# Nanobody design against a calponin-homology domain-containing protein

The target is a calponin-homology (CH) domain-containing protein from Euthyneura, possibly just one domain of it.

Target sequence: MAENRAKKSGLGADIEKKLEYRYDQEEAAGTMTAVMNWVNAVTAGEHEPIANQSQKELHRALRDGVMLCKLINKLLASEGKNKVSFQKKVASPFVAMGNIESYNKGAAEYGLSKEFLFQSGDLWEGRKGPFLNVINGIHSLGFLANSKGFQPAYTGQQTKLLDLE

Starting nanobody, numbered sequentially along the chain: EVQLVESGGGLVQPGGSLRLSCAASDYTISNMRVGWYRQAPGKGREFVAAISTLGSTMYADSVKGRFTISRDNSKNTVYLQMNSLRAEDTAVYYCAAAQVGNFVLEYWGQGTQVTVSS

Modelled complex:
Amino acid sequence: MAENRAKKSGLGADIEKKLEYRYDQEEAAGTMTAVMNWVNAVTAGEHEPIANQSQKELHRALRDGVMLCKLINKLLASEGKNKVSFQKKVASPFVAMGNIESYNKGAAEYGLSKEFLFQSGDLWEGRKGPFLNVINGIHSLGFLANSKGFQPAYTGQQTKLLDLE
Amino acid sequence: EVQLVESGGGLVQPGGSLRLSCAASDYTISNMRVGWYRQAPGKGREFVAAISTLGSTMYADSVKGRFTISRDNSKNTVYLQMNSLRAEDTAVYYCAAAQVGNFVLEYWGQGTQVTVSS
């Protein structure tokens, strides 16, 4: 009789695997490509573009919060709203945390709902499951920007959520 | 004017635990980002952990999984729980803070010594 001692069957591990599966579904649906293209287009001429849609490259490009602050400042400026402060030279994770907080503040001011604001650790740590929060946040921001007539338009598509068993 | 006071340092054996506290007097830290830095003898000051005003956390790779930063705004205090301590964690640990929207660390504590020794 094989008694399965649950070596790694904790609730947290099960949830993380399901989040990673959802990340893969969004990537297959083209969401990461749409996010990359839009962020690159909005920040063109002001920031080095994201080179590809891989999770590793998205993490590297977005990790310090600089590109995200530039993105939200373009959106805020299009509505005549005050830009958020951020640091282009990120000498420490503490500065990166400040940039990510500024992004979240600006996104909220632009009208993004609180559930689409991500935590600093979701971005900084780069774990695939929590990183989906970052992608979903930018994805939702893109739809919000479209609803306000912002150009260039976000081209991502709504993805049907899979039920978790 | 704002003073940060670290406490909880000491001598501990490898594998042991310590909890550092960073308390502020005469100032509410609930609207500040708070970080822990450490400095080993002859080395520069290095980032350990940070916590945002909303409770988001960041960690240096060298301490991730072993250290936990937390805040209790009702006690105006930030904590660093240090588990599975190693000799290389020996350092003076400093608490530092900056207000929301300010990226320069404005306030530093005087430090508390942590020594991990067999």
């Amino acid at each position: 009789m094989a008694e399965n001692r649950a070596k790694k069957s904790g609730l947290g591990a099960d949830i993380e695997k399901k989040l990673e599966y959802r990340y893969d579904q969004e990537e297959a649906a083209g969401t990461m490509t749409a996010v990359m293209n839009w962020v690159n287009a909005v920040t063109a001429g002001e920031h080095e573009p994201i080179a590809n849609q891989s999770q590793k490259e998205l993490h590297r490009a977005l990790r310090d919060g600089v590109m995200l602050c530039k993105l939200i400042n373009k959106l805020l400026a299009s509505e005549g709203k005050n830009k958020v402060s951020f640091q282009k030279k990120v000498a420490s994770p503490f500065v990166a945390m400040g940039n990510i907080e500024s992004y979240n503040k600006g996104a909220a001011e632009y009208g993004l709902s609180k559930e689409f604001l991500f935590q600093s650790g979701d971005l900084w740590e780069g774990r695939k499951g929590p990183f989906l929060n970052v992608i979903n946040g930018i994805h939702s921001l893109g739809f919000l920007a479209n609803s306000k007539g912002f150009q260039p338009a976000y081209t991502g598509q709504q993805t049907k959520l899979l039920d978790l068993e | 004017e704002v003073q940060l006071v670290e406490s909880g340092g000491g001598l501990v054996q490898p594998g042991g635990s310590l909890r550092l506290s960073c308390a502020a007097s005469d100032y509410t830290i609930s609207n500040m980002r708070v970080g822990w830095y450490r400095q080993a003898p002859g080395k520069g000051r290095e980032f350990v952990a940070a916590i945002s005003t909303l409770g988001s956390t960041m960690y240096a790779d060298s301490v991730k999984g072993r250290f936990t930063i937390s805040r209790d705004n009702s006690k105006n205090t930030v904590y660093l729980q240090m588990n599975s301590l190693r000799a290389e964690d020996t350092a003076v640990y400093y608490c530092a803070a900056a207000q929301v929207g300010n990226f320069v660390l404005e306030y530093w504590g005087q430090g508390t010594q942590v020594t991990v020794s067999s």

All structures and binding changes here are computed predictions, and none has been checked by measurement.

## Round 1

Q: What does Asn102→Arg do in the binder's CDR3?

A: Predicted binding is essentially unchanged. Neither side chain makes lasting contact with the target, so the added charge seems to find no partner. The starting design stays.

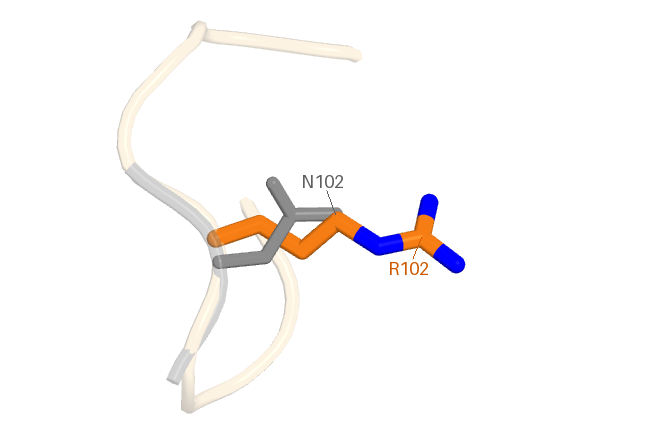
Asn102→Arg, with the old side chain gray and the new one orange; target residues, blue in close-ups, are too distant to appear. Each close-up shows one of several predicted models, with close polar atoms joined by dashes; the text counts only contacts that most of the models share.

## Round 2

Q: How does Arg33→Gly/Ser52→Thr/Ser56→Asn/Tyr59→Phe fare across CDR1 and CDR2?

A: It is predicted to bind far more weakly, with no reliable placement on the target, and is dropped. In the starting design, binder Arg33 lies against target Phe94, Met97, Gly98 and Glu101. Binder Ser52 meets target Met97 and Glu101, and Ser56 hydrogen-bonds to the backbone of target Ser120. Glycine removes a long contacting side chain, but the swaps cannot be judged separately.

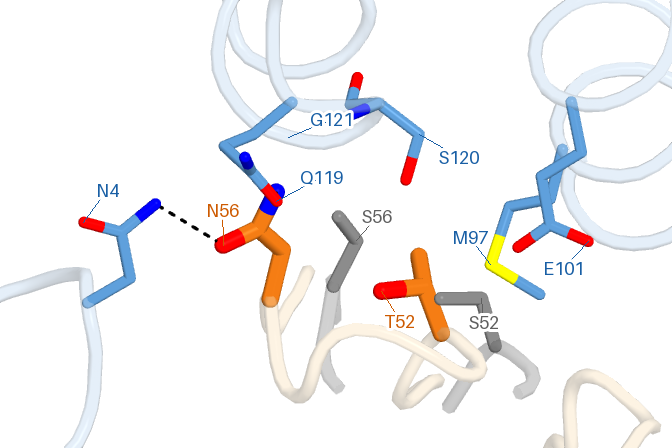
Ser56→Asn and Ser52→Thr with target Asn4, Met97, Glu101, Gln119, Ser120 and Gly121.

## Round 3

Q: What follows from Ala98→Trp in CDR3?

A: Predicted binding is much weaker, so alanine stays. Its methyl group rests against target Phe94, whereas the tryptophan variant cannot be placed with confidence. The space probably has no room for a large ring.

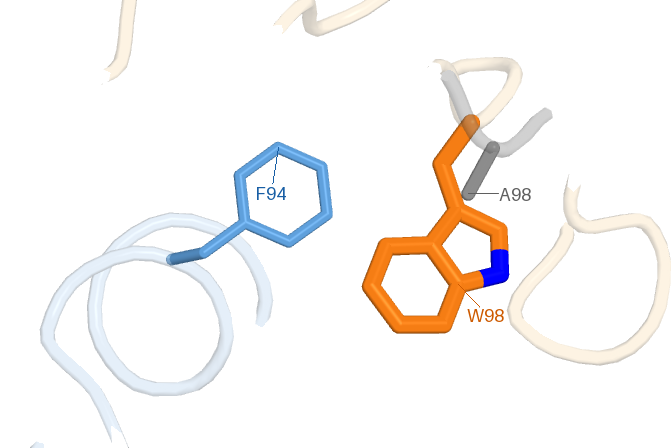
Ala98→Trp beside target Phe94.

## Round 4

Q: What is the effect of Ala50→Trp in CDR2?

A: This variant is predicted to bind far more weakly and is set aside. Binder Ala50 sits against target Phe94 and Met97, and no dependable complex emerges with tryptophan. Although these neighbors are hydrophobic, the extra bulk likely holds the surfaces apart.

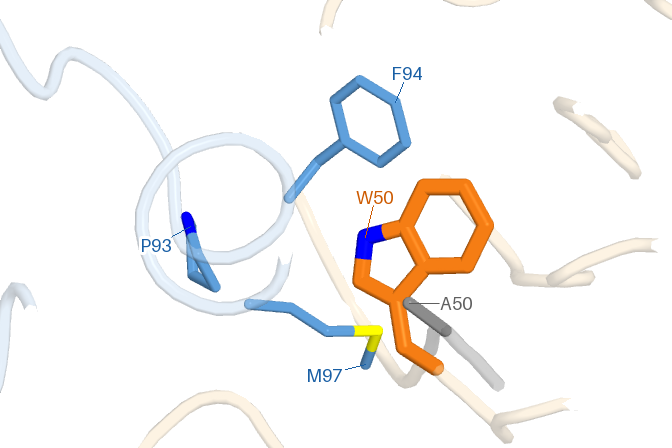
Ala50→Trp with target Pro93, Phe94 and Met97.

## Round 5

Q: How does Gly101→Asn in CDR3 affect the design?

A: Predicted binding is stronger, and this becomes the best design so far. Neither residue steadily touches the target. Elsewhere, the backbone of binder Tyr59 gains a hydrogen bond to target Glu125, while binder Arg33 loses its bond to the backbone of target Phe94. The contacts offer no clear explanation, though replacing a flexible glycine may steady the loop.

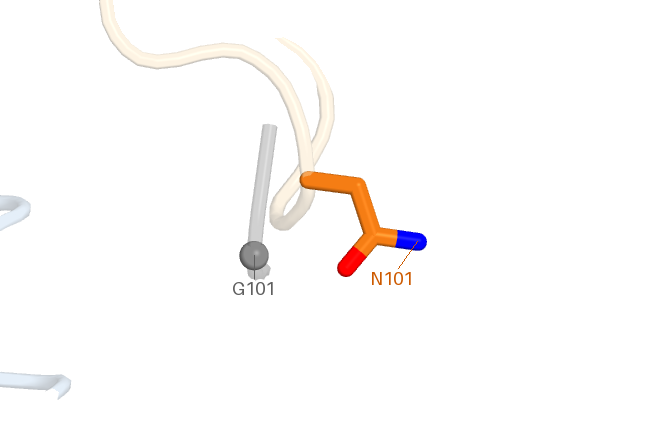
Gly101→Asn, with no target residue near enough to draw.

## Round 6

Q: What happens with Arg33→Tyr/Ile51→Phe/Ser56→Asp/Met58→Glu?

A: The design is predicted to bind much more weakly and is discarded. It also docks differently. Tyr33 cannot form the salt bridge that arginine makes with target Glu101, and binder positions 51 and 56 lose touch with the target. Met58 lies against target Pro93, Met97, Ser120 and Trp124, but Glu58 instead hydrogen-bonds to target Ala91 and Ser92. A charge may suit that largely hydrophobic patch poorly, though no swap is isolated.

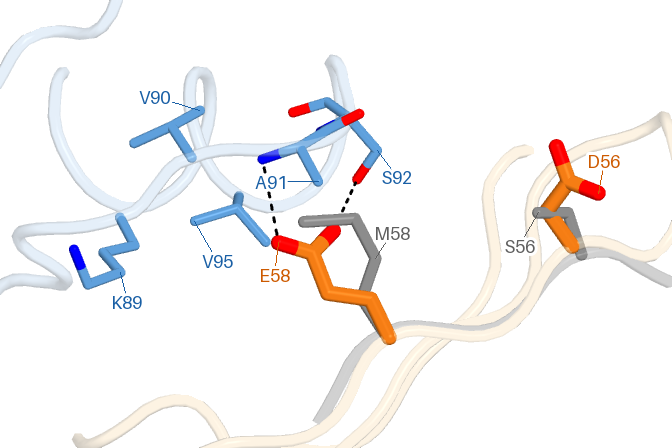
Met58→Glu and Ser56→Asp, with the old binder laid onto the new pose, near target Lys89, Val90, Ala91, Ser92 and Val95.

## Round 7

Q: What comes of Gly35→Ser/Thr57→Ser/Tyr59→Ile/Phe103→Tyr?

A: Predicted binding is weaker, and the swaps are not kept. Binder positions 57 and 59 retain their backbone hydrogen bonds, and Ser35 presses on target Phe94. In CDR3, Tyr103 adds hydrogen bonds to target Ser85, Gly98 and Ser102 but gives up phenylalanine's close contact with target Phe86. Framework Lys64 trades its salt bridge with target Glu125 for a bond to that residue's backbone. Extra hydrogen bonds need not pay, since polar groups must shed water to form them.

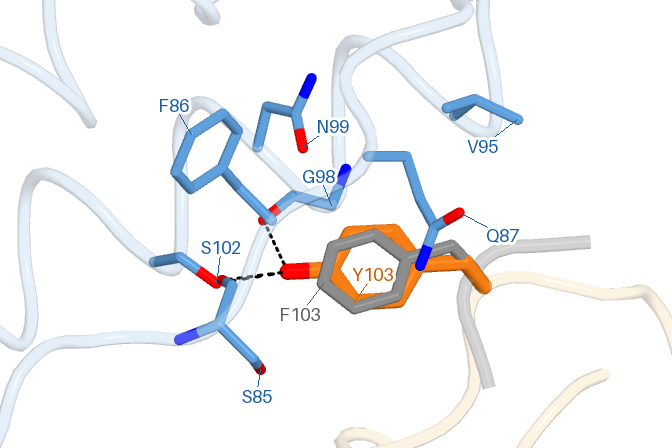
Phe103→Tyr with target Ser85, Phe86, Gln87, Val95, Gly98, Asn99 and Ser102.

## Round 8

Q: How does Arg33→Leu/Gly35→Asn/Ser56→Asp/Ala97→Ile compare?

A: It is predicted to bind about as tightly as the best design so far, which stays. Leu33 keeps hydrophobic contact with target Phe94 and Met97 but loses the salt bridge to Glu101. Binder Asn35 meets target Phe94, while Ile97 makes no lasting contact. Asp56 still hydrogen-bonds to target Ser120 and forms a salt bridge with target Arg5. The backbone bonds from binder Thr57 and Tyr59 disappear, so gains and losses may cancel.

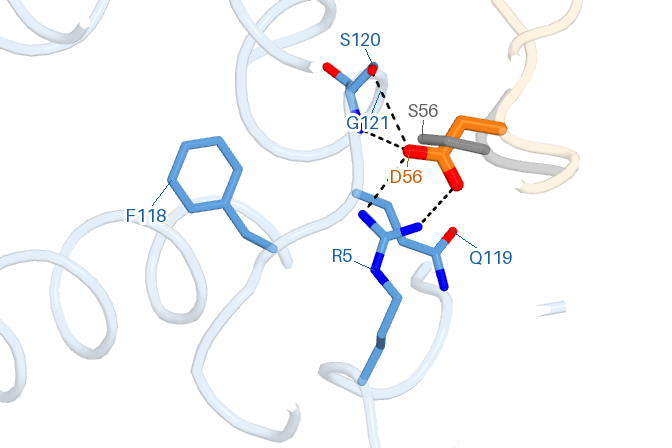
Ser56→Asp with target Arg5, Phe118, Gln119, Ser120 and Gly121.

## Round 9

Q: What is the result of Val34→Ile/Ala50→Ser/Gly55→Arg/Ala98→Phe?

A: Predicted binding is far weaker, with no trustworthy docking arrangement, and the variant is dropped. Binder Val34 only grazes target Phe94, and Gly55 has no steady contact. Both alanines beside target Phe94 change, one becoming polar and the other bulky. Crowding at position 98 would fit round 3, but any of these swaps could contribute.

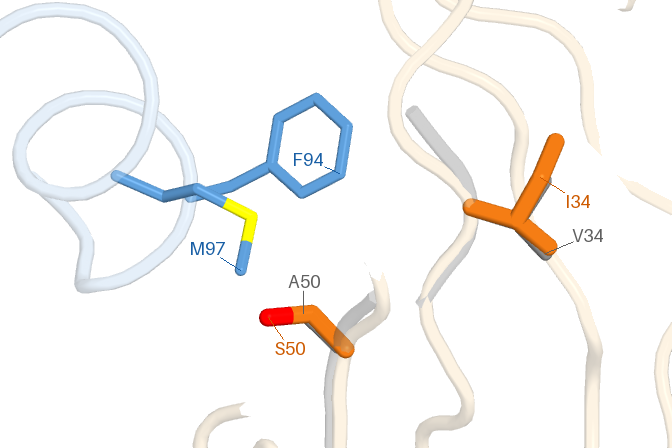
Ala50→Ser and Val34→Ile, with the variant laid onto the earlier design's pose, beside target Phe94 and Met97.

## Round 10

Q: What does Met58→Ile/Val104→Asp/Glu106→Gln bring?

A: The design is predicted to bind more tightly, and all three swaps carry forward. Ile58 gives up target Pro93 but stays against Met97, Ser120 and Trp124, where a stiffer hydrophobic side chain may fit well. In CDR3, Asp104 just brushes target Gln87 and Val95, and position 106 remains out of contact. The gain cannot be assigned to one swap.

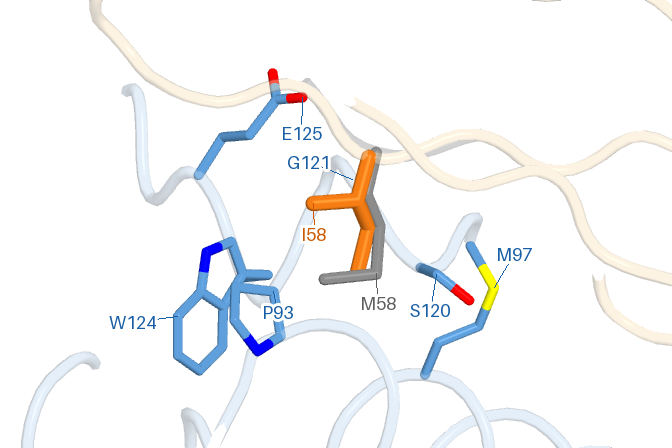
Met58→Ile with target Pro93, Met97, Ser120, Gly121, Trp124 and Glu125.

## Round 11

Q: Where does Arg33→Ser/Ser56→Phe/Thr57→Ile/Leu105→Glu lead?

A: Much weaker binding is predicted, so none of it is kept. Ser33 hydrogen-bonds to target Glu101 but no longer reaches Met97 or Gly98. Phe56 cannot make serine's side-chain hydrogen bonds, and Ile57 loses the backbone pairing with target Gly121. In CDR3, Leu105 rests on target Phe94, whereas the charged Glu105 has no steady contact. The binder's hydrophobic and polar anchors appear to suffer together.

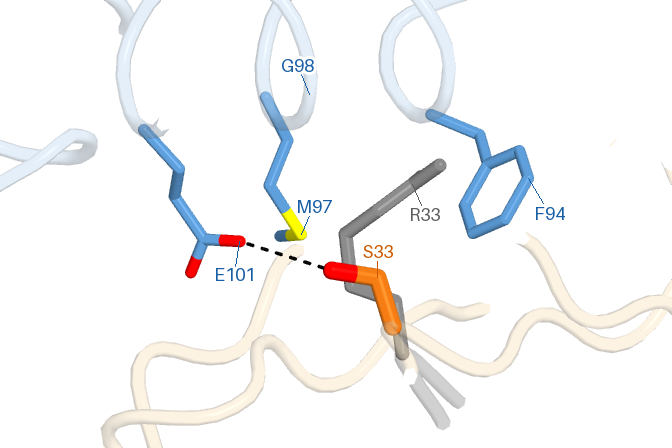
Arg33→Ser with target Phe94, Met97, Gly98 and Glu101.

## Round 12

Q: What does Ser56→Tyr do by itself in CDR2?

A: The variant is predicted to bind more weakly, so serine stays. Ser56 hydrogen-bonds to target Gln119 and Ser120, where a loop meets a helix, including the Ser120 backbone. Tyrosine merely leans on Gln119. Its hydroxyl probably sits too far out to replace those bonds, suggesting that a short polar side chain suits this spot.

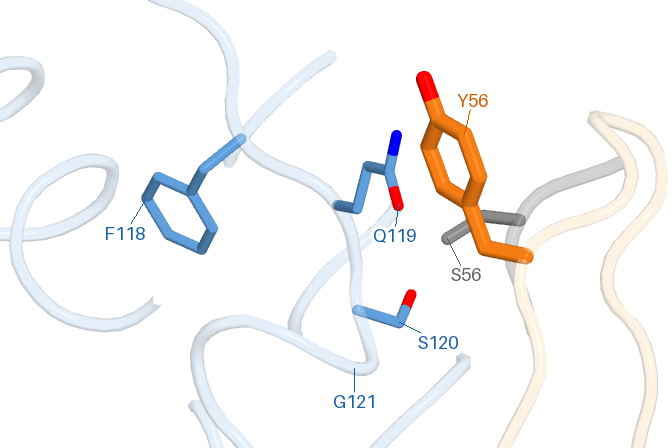
Ser56→Tyr with target Phe118, Gln119, Ser120 and Gly121.

## Round 13

Q: How does the binder respond to Gly35→Ala/Ile58→Asp/Tyr59→Arg?

A: Predicted binding is far weaker, and the best design so far stands. Ala35 adds contact with target Phe94. Asp58 hydrogen-bonds to the backbone of target Gly121 but puts a charge against Met97 and Trp124. Arg59 loses the backbone bond to target Glu125, and binder Lys64 loses its salt bridge there. As in round 6, an acid at position 58 is a plausible but unproven cause.

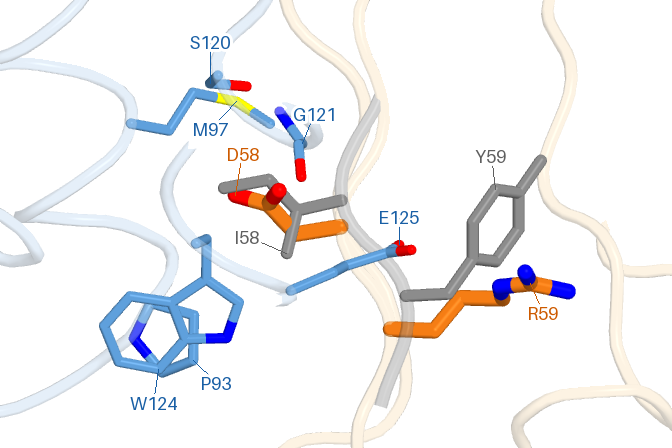
Ile58→Asp and Tyr59→Arg with target Pro93, Met97, Ser120, Gly121, Trp124 and Glu125.

## Round 14

Q: What changes with Thr53→Glu in CDR2?

A: The design is predicted to bind more tightly, and the swap is kept. Threonine only skims target Glu101, while the longer glutamate forms a salt bridge with target Lys105, a turn further along the helix. It also brings a like charge near Glu101, and binder Arg33 loses its salt bridge to that residue. The new pairing appears to outweigh both costs.

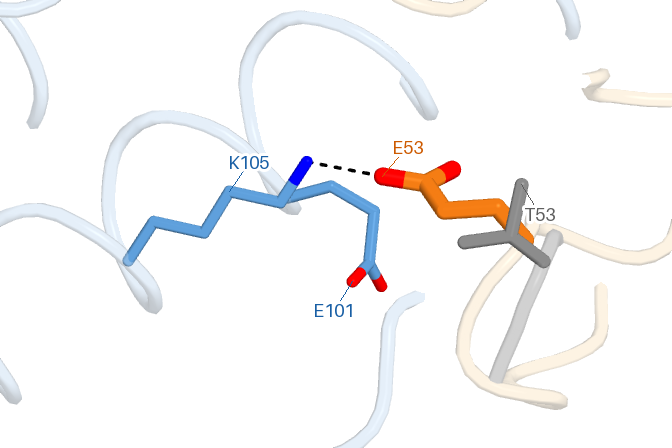
Thr53→Glu with target Glu101 and Lys105.

## Round 15

Q: What is the outcome of Glu53→Thr/Ile58→Met/Asp104→Glu?

A: Predicted binding is weaker, and the swaps are discarded. Thr53 hydrogen-bonds to target Glu101 and binder Arg33 regains its salt bridge, but the link to target Lys105 is gone. Met58 recovers contact with target Pro93, and Glu104, like aspartate, hardly reaches the target. The result fits round 14, although position 53 is not isolated here.

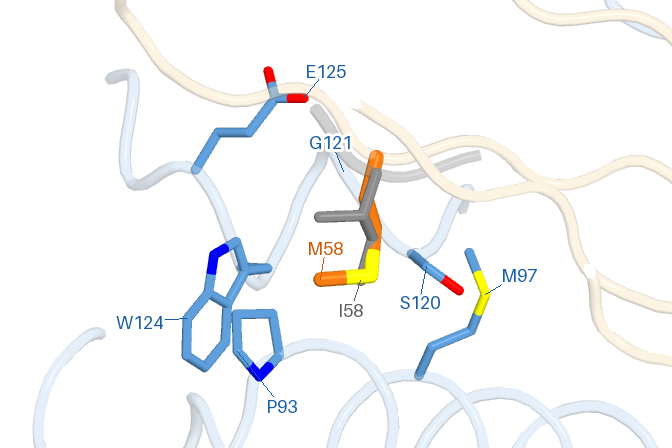
Ile58→Met with target Pro93, Met97, Ser120, Gly121, Trp124 and Glu125.

## Round 16

Q: How does Thr28→Ser/Leu54→Ser/Gln99→Arg/Asp104→Phe perform?

A: Stronger binding is predicted, and all four swaps are kept. Ser54 hydrogen-bonds to target Glu101, which leucine only brushes. Phe104 settles against target Gln87 and Val95, offering a broad nonpolar face where aspartate makes only faint contact. Binder positions 28 and 99 stay out of contact, and Arg33 now sits near the like charge of target Lys105. Ser54 and Phe104 are the likeliest contributors, but neither is tested alone.

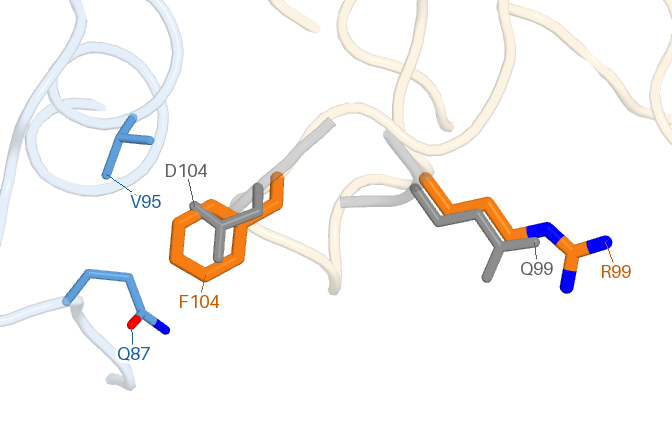
Asp104→Phe and Gln99→Arg with target Gln87 and Val95.

## The final design

The round 16 design is the best overall. It has a confidently modelled interface and is predicted to bind far more tightly than the start. It carries Thr28→Ser/Thr53→Glu/Leu54→Ser/Met58→Ile/Gln99→Arg/Gly101→Asn/Val104→Phe/Glu106→Gln.

Final sequence: EVQLVESGGGLVQPGGSLRLSCAASDYSISNMRVGWYRQAPGKGREFVAAISESGSTIYADSVKGRFTISRDNSKNTVYLQMNSLRAEDTAVYYCAAARVNNFFLQYWGQGTQVTVSS

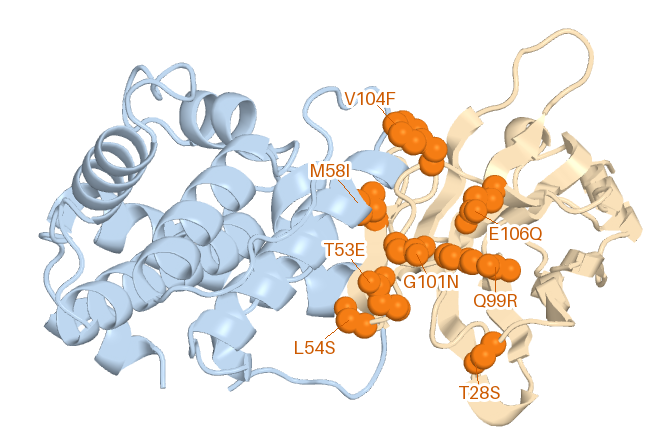
The final complex, target pale blue and binder pale orange, with side chains that differ from the start as orange spheres.

## What this target wants from a binder

The predictions favor close nonpolar contact with the helix bearing target Pro93, Phe94 and Met97. Binder Ala50 and Ala98 supply small side chains, with Phe47, Leu105 and Arg33 alongside, although Leu33 is tolerated in one combination. Hydrophobic Ile58 covers target Met97 and Trp124, while binder Phe103 and Phe104 rest against the target's Ser85–Gln87 loop.

Around this core, they favor well-placed polar groups: binder Glu53 for target Lys105, Ser52 and Ser54 for target Glu101, and a short polar residue at 56 for target Gln119 and Ser120. The backbones of binder Thr57 and Tyr59 bond to target Gly121 and Glu125, and binder Lys64 pairs with Glu125. Asn101 in the binder is also favored, for reasons the contacts leave open.

The clearest things to avoid are tryptophan at binder position 50 or 98 and tyrosine at 56, each predicted to weaken binding on its own. Acids at 58 or 105 and very small residues at 33 also look unfavorable, though that evidence comes only from combined swaps.